# Shaping a nanobody against a porin

The target is a porin from Enterobacteriaceae, possibly just one domain of it. The site lies mostly across its strands.

Target sequence: KSSIYSTKPNKTQNFEAVLQYQFDFGLRPSIGYSYSKALDVAGYKDSDRLNYIEIGTWYYFNKNMNVYTAYQINLLDKSDYVLAHGLNTDDQLAVGIVYQF

Starting nanobody: EVQLVESGGGLVQPGGSLRLSCAASGFTFSDYNMSWVRQAPGKGLEWIGRISSLGLPLYNPSLKSLVTISRDNSKNTLYLQMNSLRAEDTATYYCAKGKGPFILAPDYGYMDYWGQGTTVTVSS

Every structure and every effect on binding here is computed, not measured. Numbering runs sequentially along each chain, without an antibody scheme. Changes are always to the nanobody, and each design builds on the current lead, initially the starting sequence.

## Design 1

Q: In CDR3, P106 rests against target R28. What does P106Q do?

A: Computed binding holds about level, so the current lead stays. Glutamine hydrogen-bonds to target Q20 but leaves R28, perhaps an even trade.

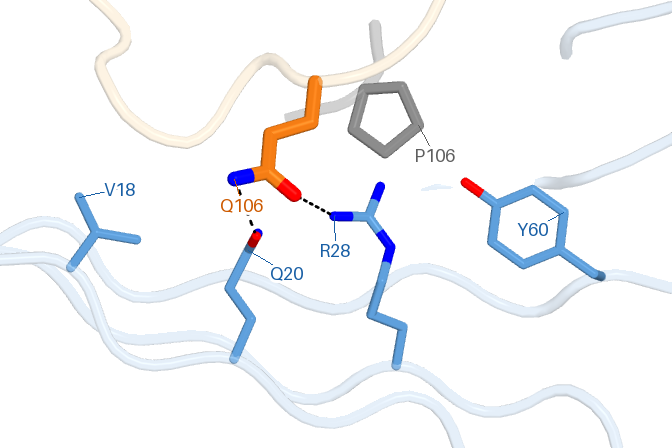
P106Q, with the old side chain gray, the new orange, and target residues including Q20 and R28 blue. The close-ups each come from a single predicted structure, whose polar contacts are dashed; the discussion ignores those that don't recur across predictions.

## Design 2

Q: CDR2's L56 touches target E16; CDR3's I103 lies over target G32–S34 and Y52, and Y108 meets target V98 and Q100. What about L56F+I103V+Y108T?

A: Computed binding goes up, making this the current lead. F56 spreads across target N14–E16, V103 keeps only its backbone bond to target E54, and T108 makes little contact. The broader aromatic surface may outweigh the lost packing.

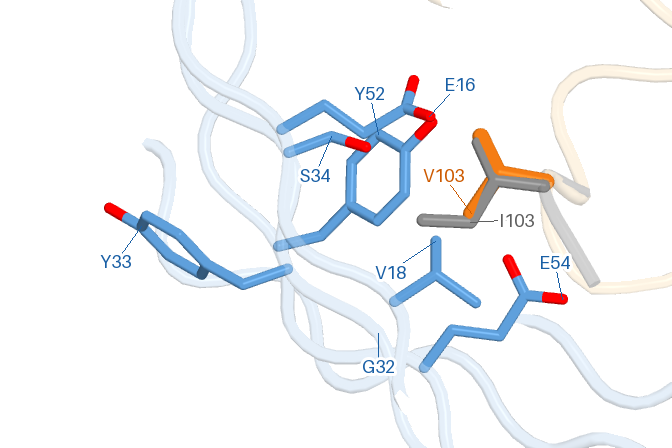
I103V beside target G32, Y52 and E54.

## Design 3

Q: In CDR2, R50 forms a salt bridge with target E16, while S53 has no steady partner. How does R50S+S53G fare?

A: Computed binding goes down sharply, and the nanobody cannot be placed reliably. Serine cannot supply the positive charge, and glycine may loosen the loop.

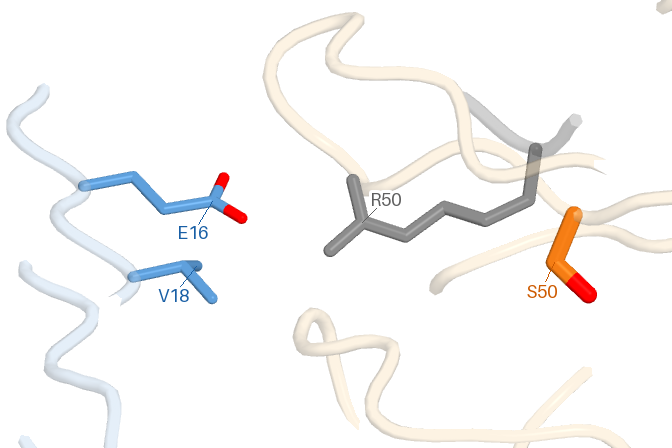
R50S near target E16 and V18.

## Design 4

Q: F56 covers target N14–E16, and nearby L58 touches target V18. What follows from F56L+L58M?

A: Computed binding goes far down. L56 retains only target E16, and M58 merely grazes target Q20, suggesting that CDR2 gives up useful packing.

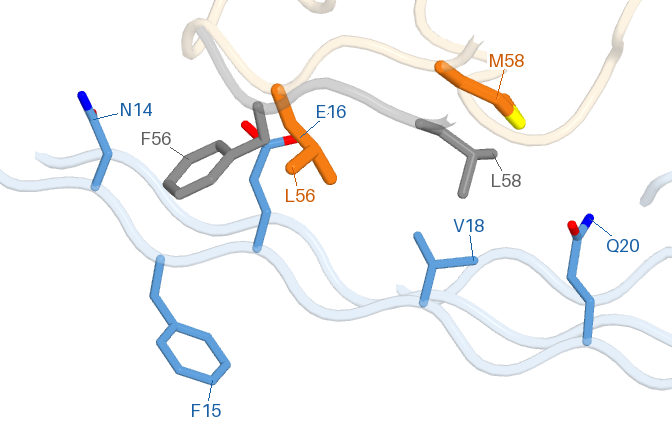
F56L+L58M with target N14–E16, V18 and Q20.

## Design 5

Q: F56 spans target N14–E16, and V103's backbone bonds to target E54. And F56L+V103I?

A: Computed binding goes down. Isoleucine adds packing, but leucine loses target N14 and F15, so the missing ring is the likelier cause.

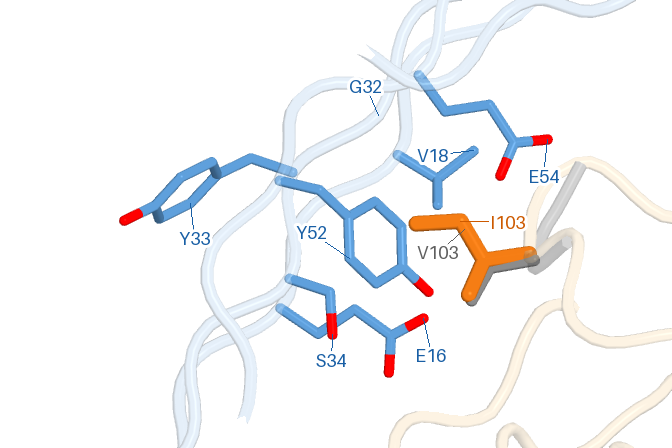
V103I among target E16, G32, Y52 and E54.

## Design 6

Q: CDR2's L54 touches target N14, S36 and L50, with F56 on target N14–E16 and V103 at target E54. What comes of L54G+F56L+V103L?

A: Down goes computed binding, steeply, leaving no dependable model of the complex. Trimming two CDR2 side chains plausibly removes too much surface, though L103 may also fit poorly.

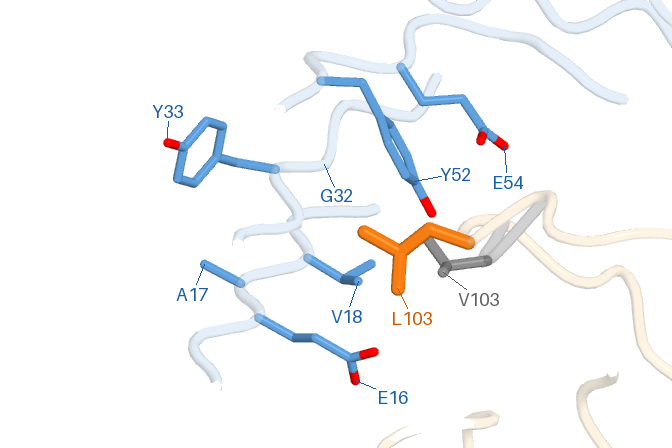
V103L near target G32, Y52 and E54.

## Design 7

Q: S52 hydrogen-bonds to target E16, and D107 to target Y60, N66 and Q100. L58 touches target V18, while G109 skims target Y68 and V98. What does S52E+L58R+D107E+G109S do?

A: Computed binding goes down heavily, and the placement is uncertain. One possible cause is repulsion between the new E52 and target E16.

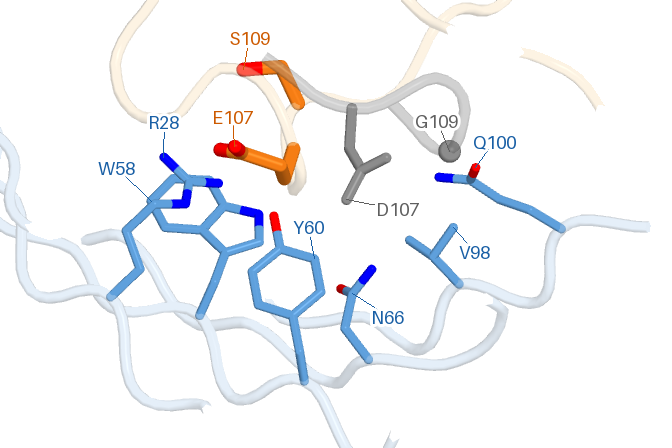
D107E+G109S laid onto the earlier design's pose, near target Y60, N66 and Q100.

## Design 8

Q: CDR3's L104 nestles among target V18, S30, I31, E54, I55 and W58. What happens with L104D?

A: Computed binding goes down sharply, with no trustworthy arrangement. Aspartate probably pays to bury its charge in a partly hydrophobic patch beside the target's acidic E54.

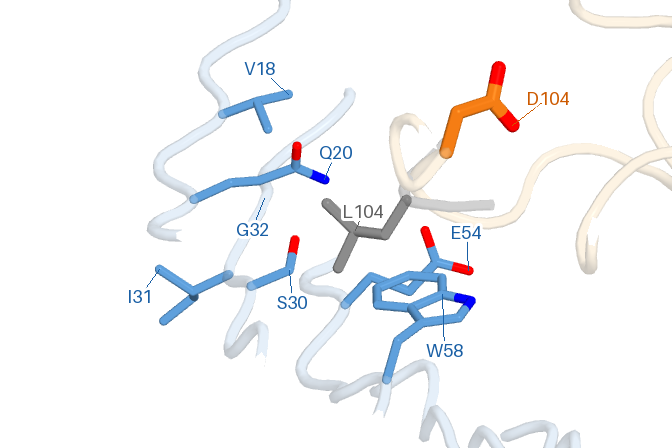
L104D amid target V18, E54 and W58.

## Design 9

Q: F56 covers target N14–E16, L104 fills the patch just described, and A105 brushes target W58. How about F56W+L104I+A105V?

A: Computed binding goes a long way down. W56 keeps only target E16, I104 loses target V18 and I31, and V105 adds no contact. Shape seems to matter even among hydrophobic residues.

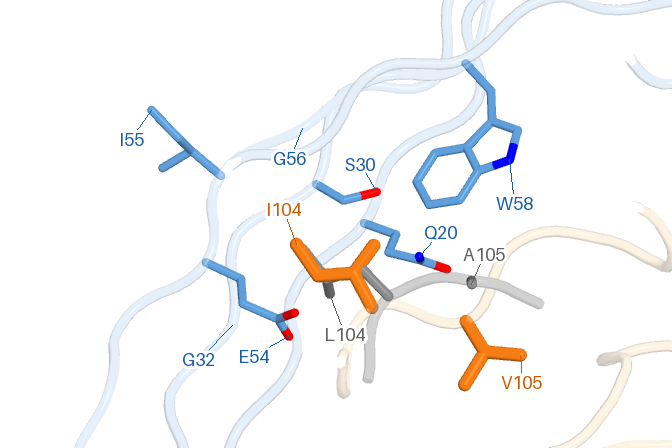
L104I+A105V beside target S30, E54 and W58.

## Design 10

Q: L104 reaches target V18 and W58, G109 skims target Y68 and V98, and Y110 leans on target Y68. Where does L104N+G109R+Y110A take us?

A: Computed binding goes far down, and no reliable complex emerges. Lost nonpolar packing or crowding by arginine could be responsible.

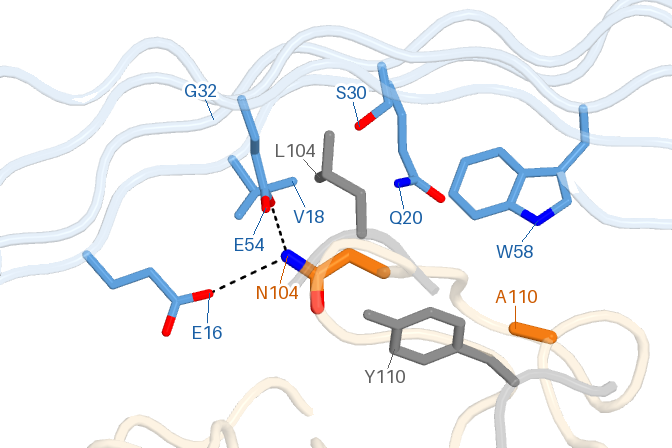
L104N+Y110A, with target V18, S30, E54 and W58.

## Design 11

Q: CDR3's F102 sits against target E54, A70, Q72 and Q92–A94, and P106 against target R28 and W58. What does F102W+P106F bring?

A: Computed binding goes up, and this becomes the current lead. W102 keeps those neighbors and adds target Y71, while F106 lies against target Q20 and R28. The larger rings probably cover the strands more fully, though neither is tested alone.

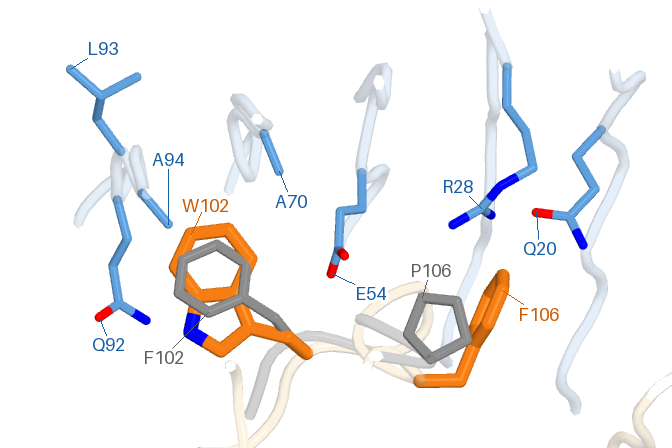
F102W+P106F with target Q20, R28, A70 and A94.

## Design 12

Q: S53 lacks a steady partner, F56 covers target N14–E16, F106 meets target Q20 and R28, and Y110 now grazes target Y68. What about S53L+F56Y+F106Q+Y110M?

A: Up goes computed binding, and all four changes carry forward. L53 reaches target L50, and M110 settles against target Y68. Y56 hydrogen-bonds to the target's N14 backbone, and Q106 to target Q20. Packing and polar pairing may both contribute.

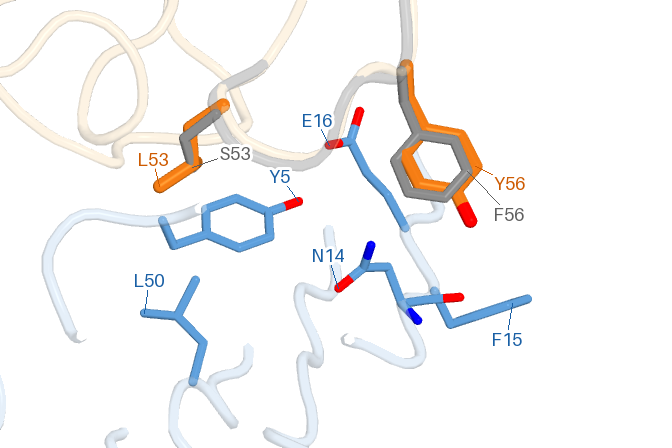
F56Y+S53L near target N14–E16 and L50.

## Design 13

Q: L54 touches target N14 and S36, and T108 hydrogen-bonds to target Q100. How does L54I+T108Y compare?

A: Computed binding goes down. I54 loses target S36, and Y108 trades the hydrogen bond for contact with target V98. Either loss could matter.

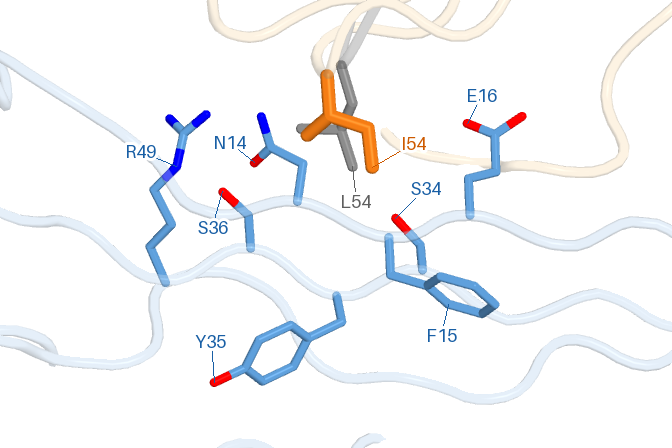
L54I beside target N14 and S36.

## Design 14

Q: With L54 again against target N14 and S36, what does L54F do alone?

A: It sends computed binding down. The ring adds target Y35 and L50, but binder Y56 loses target F15, so the extra bulk may disturb its neighbor.

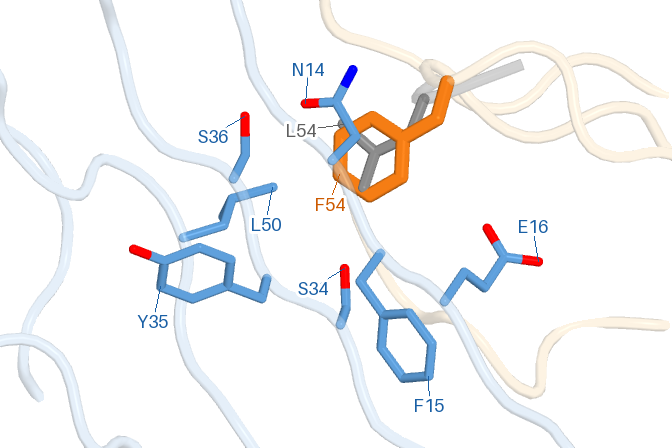
L54F near target N14, Y35, S36 and L50.

## Design 15

Q: R50 pairs with target E16, D107 now brushes target Y60, N66 and Q100, and T108 bonds to target Q100. What follows from R50K+D107S+T108S?

A: Computed binding goes down steeply, with no credible placement. Lysine keeps the charge but may lack arginine's reach and bonding geometry; the serines could also contribute.

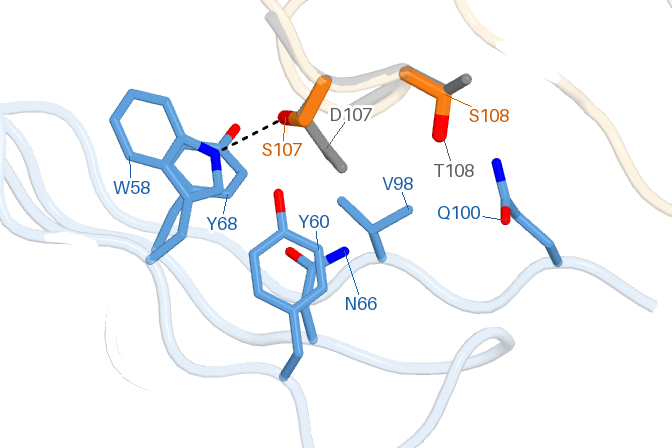
D107S+T108S with target Y60, N66 and Q100.

## Design 16

Q: V103 contacts target E16, G32, Y52 and E54, while L104's neighbors include target I55 and W58. And V103N+L104H?

A: Computed binding goes down. N103 hydrogen-bonds to target S34, and H104 to target S30 and E54, but these bonds apparently cannot repay the packing both positions lose.

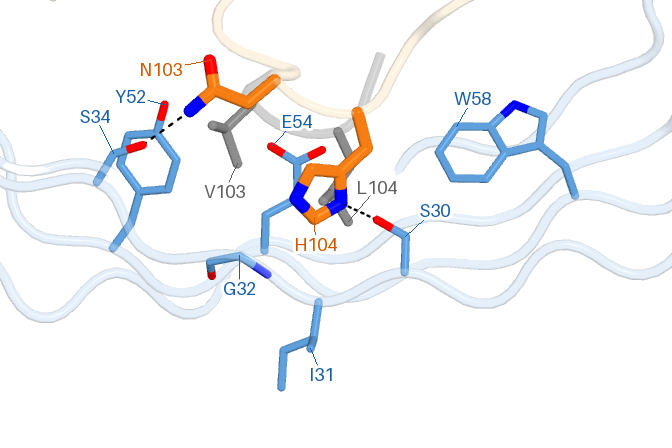
V103N+L104H among target S30, S34 and E54.

## Design 17

Q: CDR1's T28 has no lasting contact, and L54 meets target N14 and S36. What comes of T28S+L54A?

A: Computed binding goes down. A54 loses target S36, and Y56 loses target F15 and its bond to target N14. A new salt bridge from binder D31 to target R49 seems insufficient compensation.

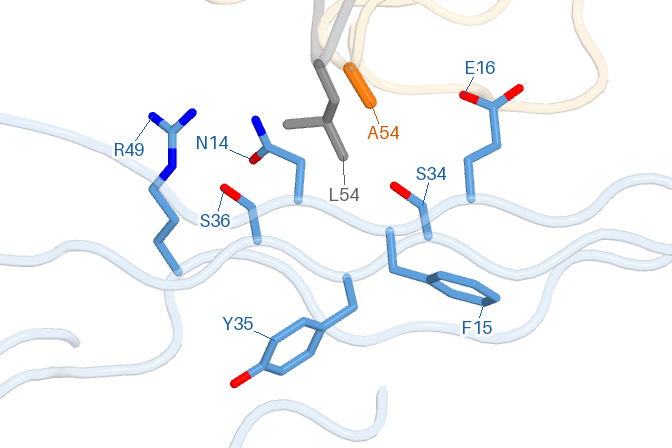
L54A near target N14, S36 and R49.

## Design 18

Q: V103 lies against target E16, G32, Y52 and E54. What does V103I do alone?

A: Computed binding goes up, giving a new current lead. Isoleucine gains no partners, but binder P101 now presses on target Y52, W102 touches target Y71, and L104's backbone bonds to target R28. The extra carbon may seat the loop better, which also points to F56L as design 5's problem.

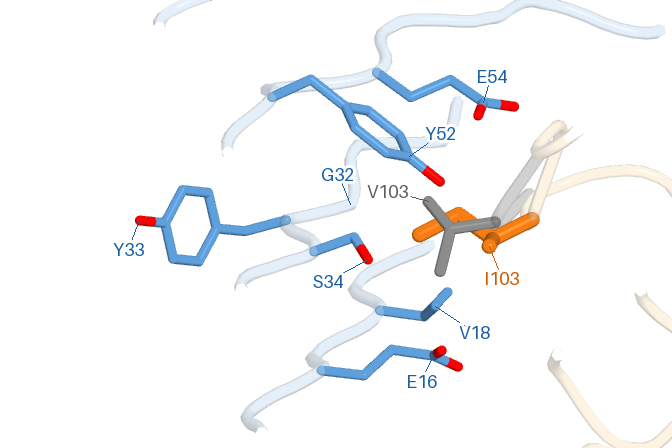
V103I beside target E16, G32, Y52 and E54.

## What this target wants

Design 18 is the overall best, with predicted binding far above the start. It carries S53L+L56Y+F102W+P106Q+Y108T+Y110M.

Final sequence: EVQLVESGGGLVQPGGSLRLSCAASGFTFSDYNMSWVRQAPGKGLEWIGRISLLGYPLYNPSLKSLVTISRDNSKNTLYLQMNSLRAEDTATYYCAKGKGPWILAQDTGMMDYWGQGTTVTVSS

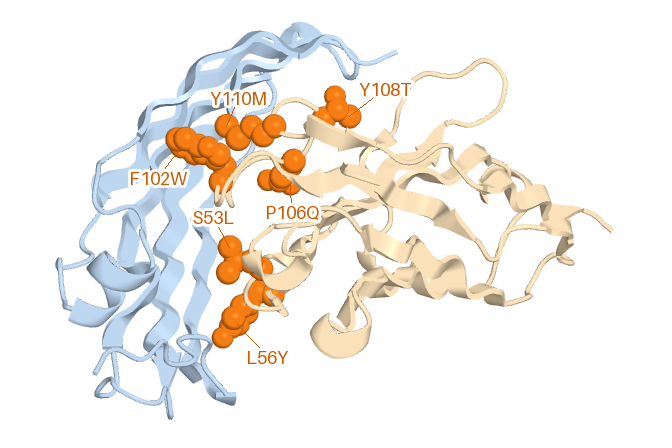
The final complex, target pale blue and binder pale orange, with side chains that differ from the start as orange spheres.

The predictions favor a hydrophobic CDR3 core across the strands: tryptophan at 102, isoleucine at 103 and leucine at 104, the last two bonding through their backbones to target E54. Around it, Q106 and T108 offer hydrogen bonds and M110 packing, though none shows a benefit in isolation.

In CDR2, they favor R50 and S52 facing target E16, leucines at 53 and 54, and tyrosine or phenylalanine at 56 over target N14–E16.

They most directly disfavor aspartate at binder position 104 and phenylalanine at 54. Combined changes also caution against replacing R50, placing an acid at 52, shrinking 54, using leucine or tryptophan at 56, and making 103 or 104 polar.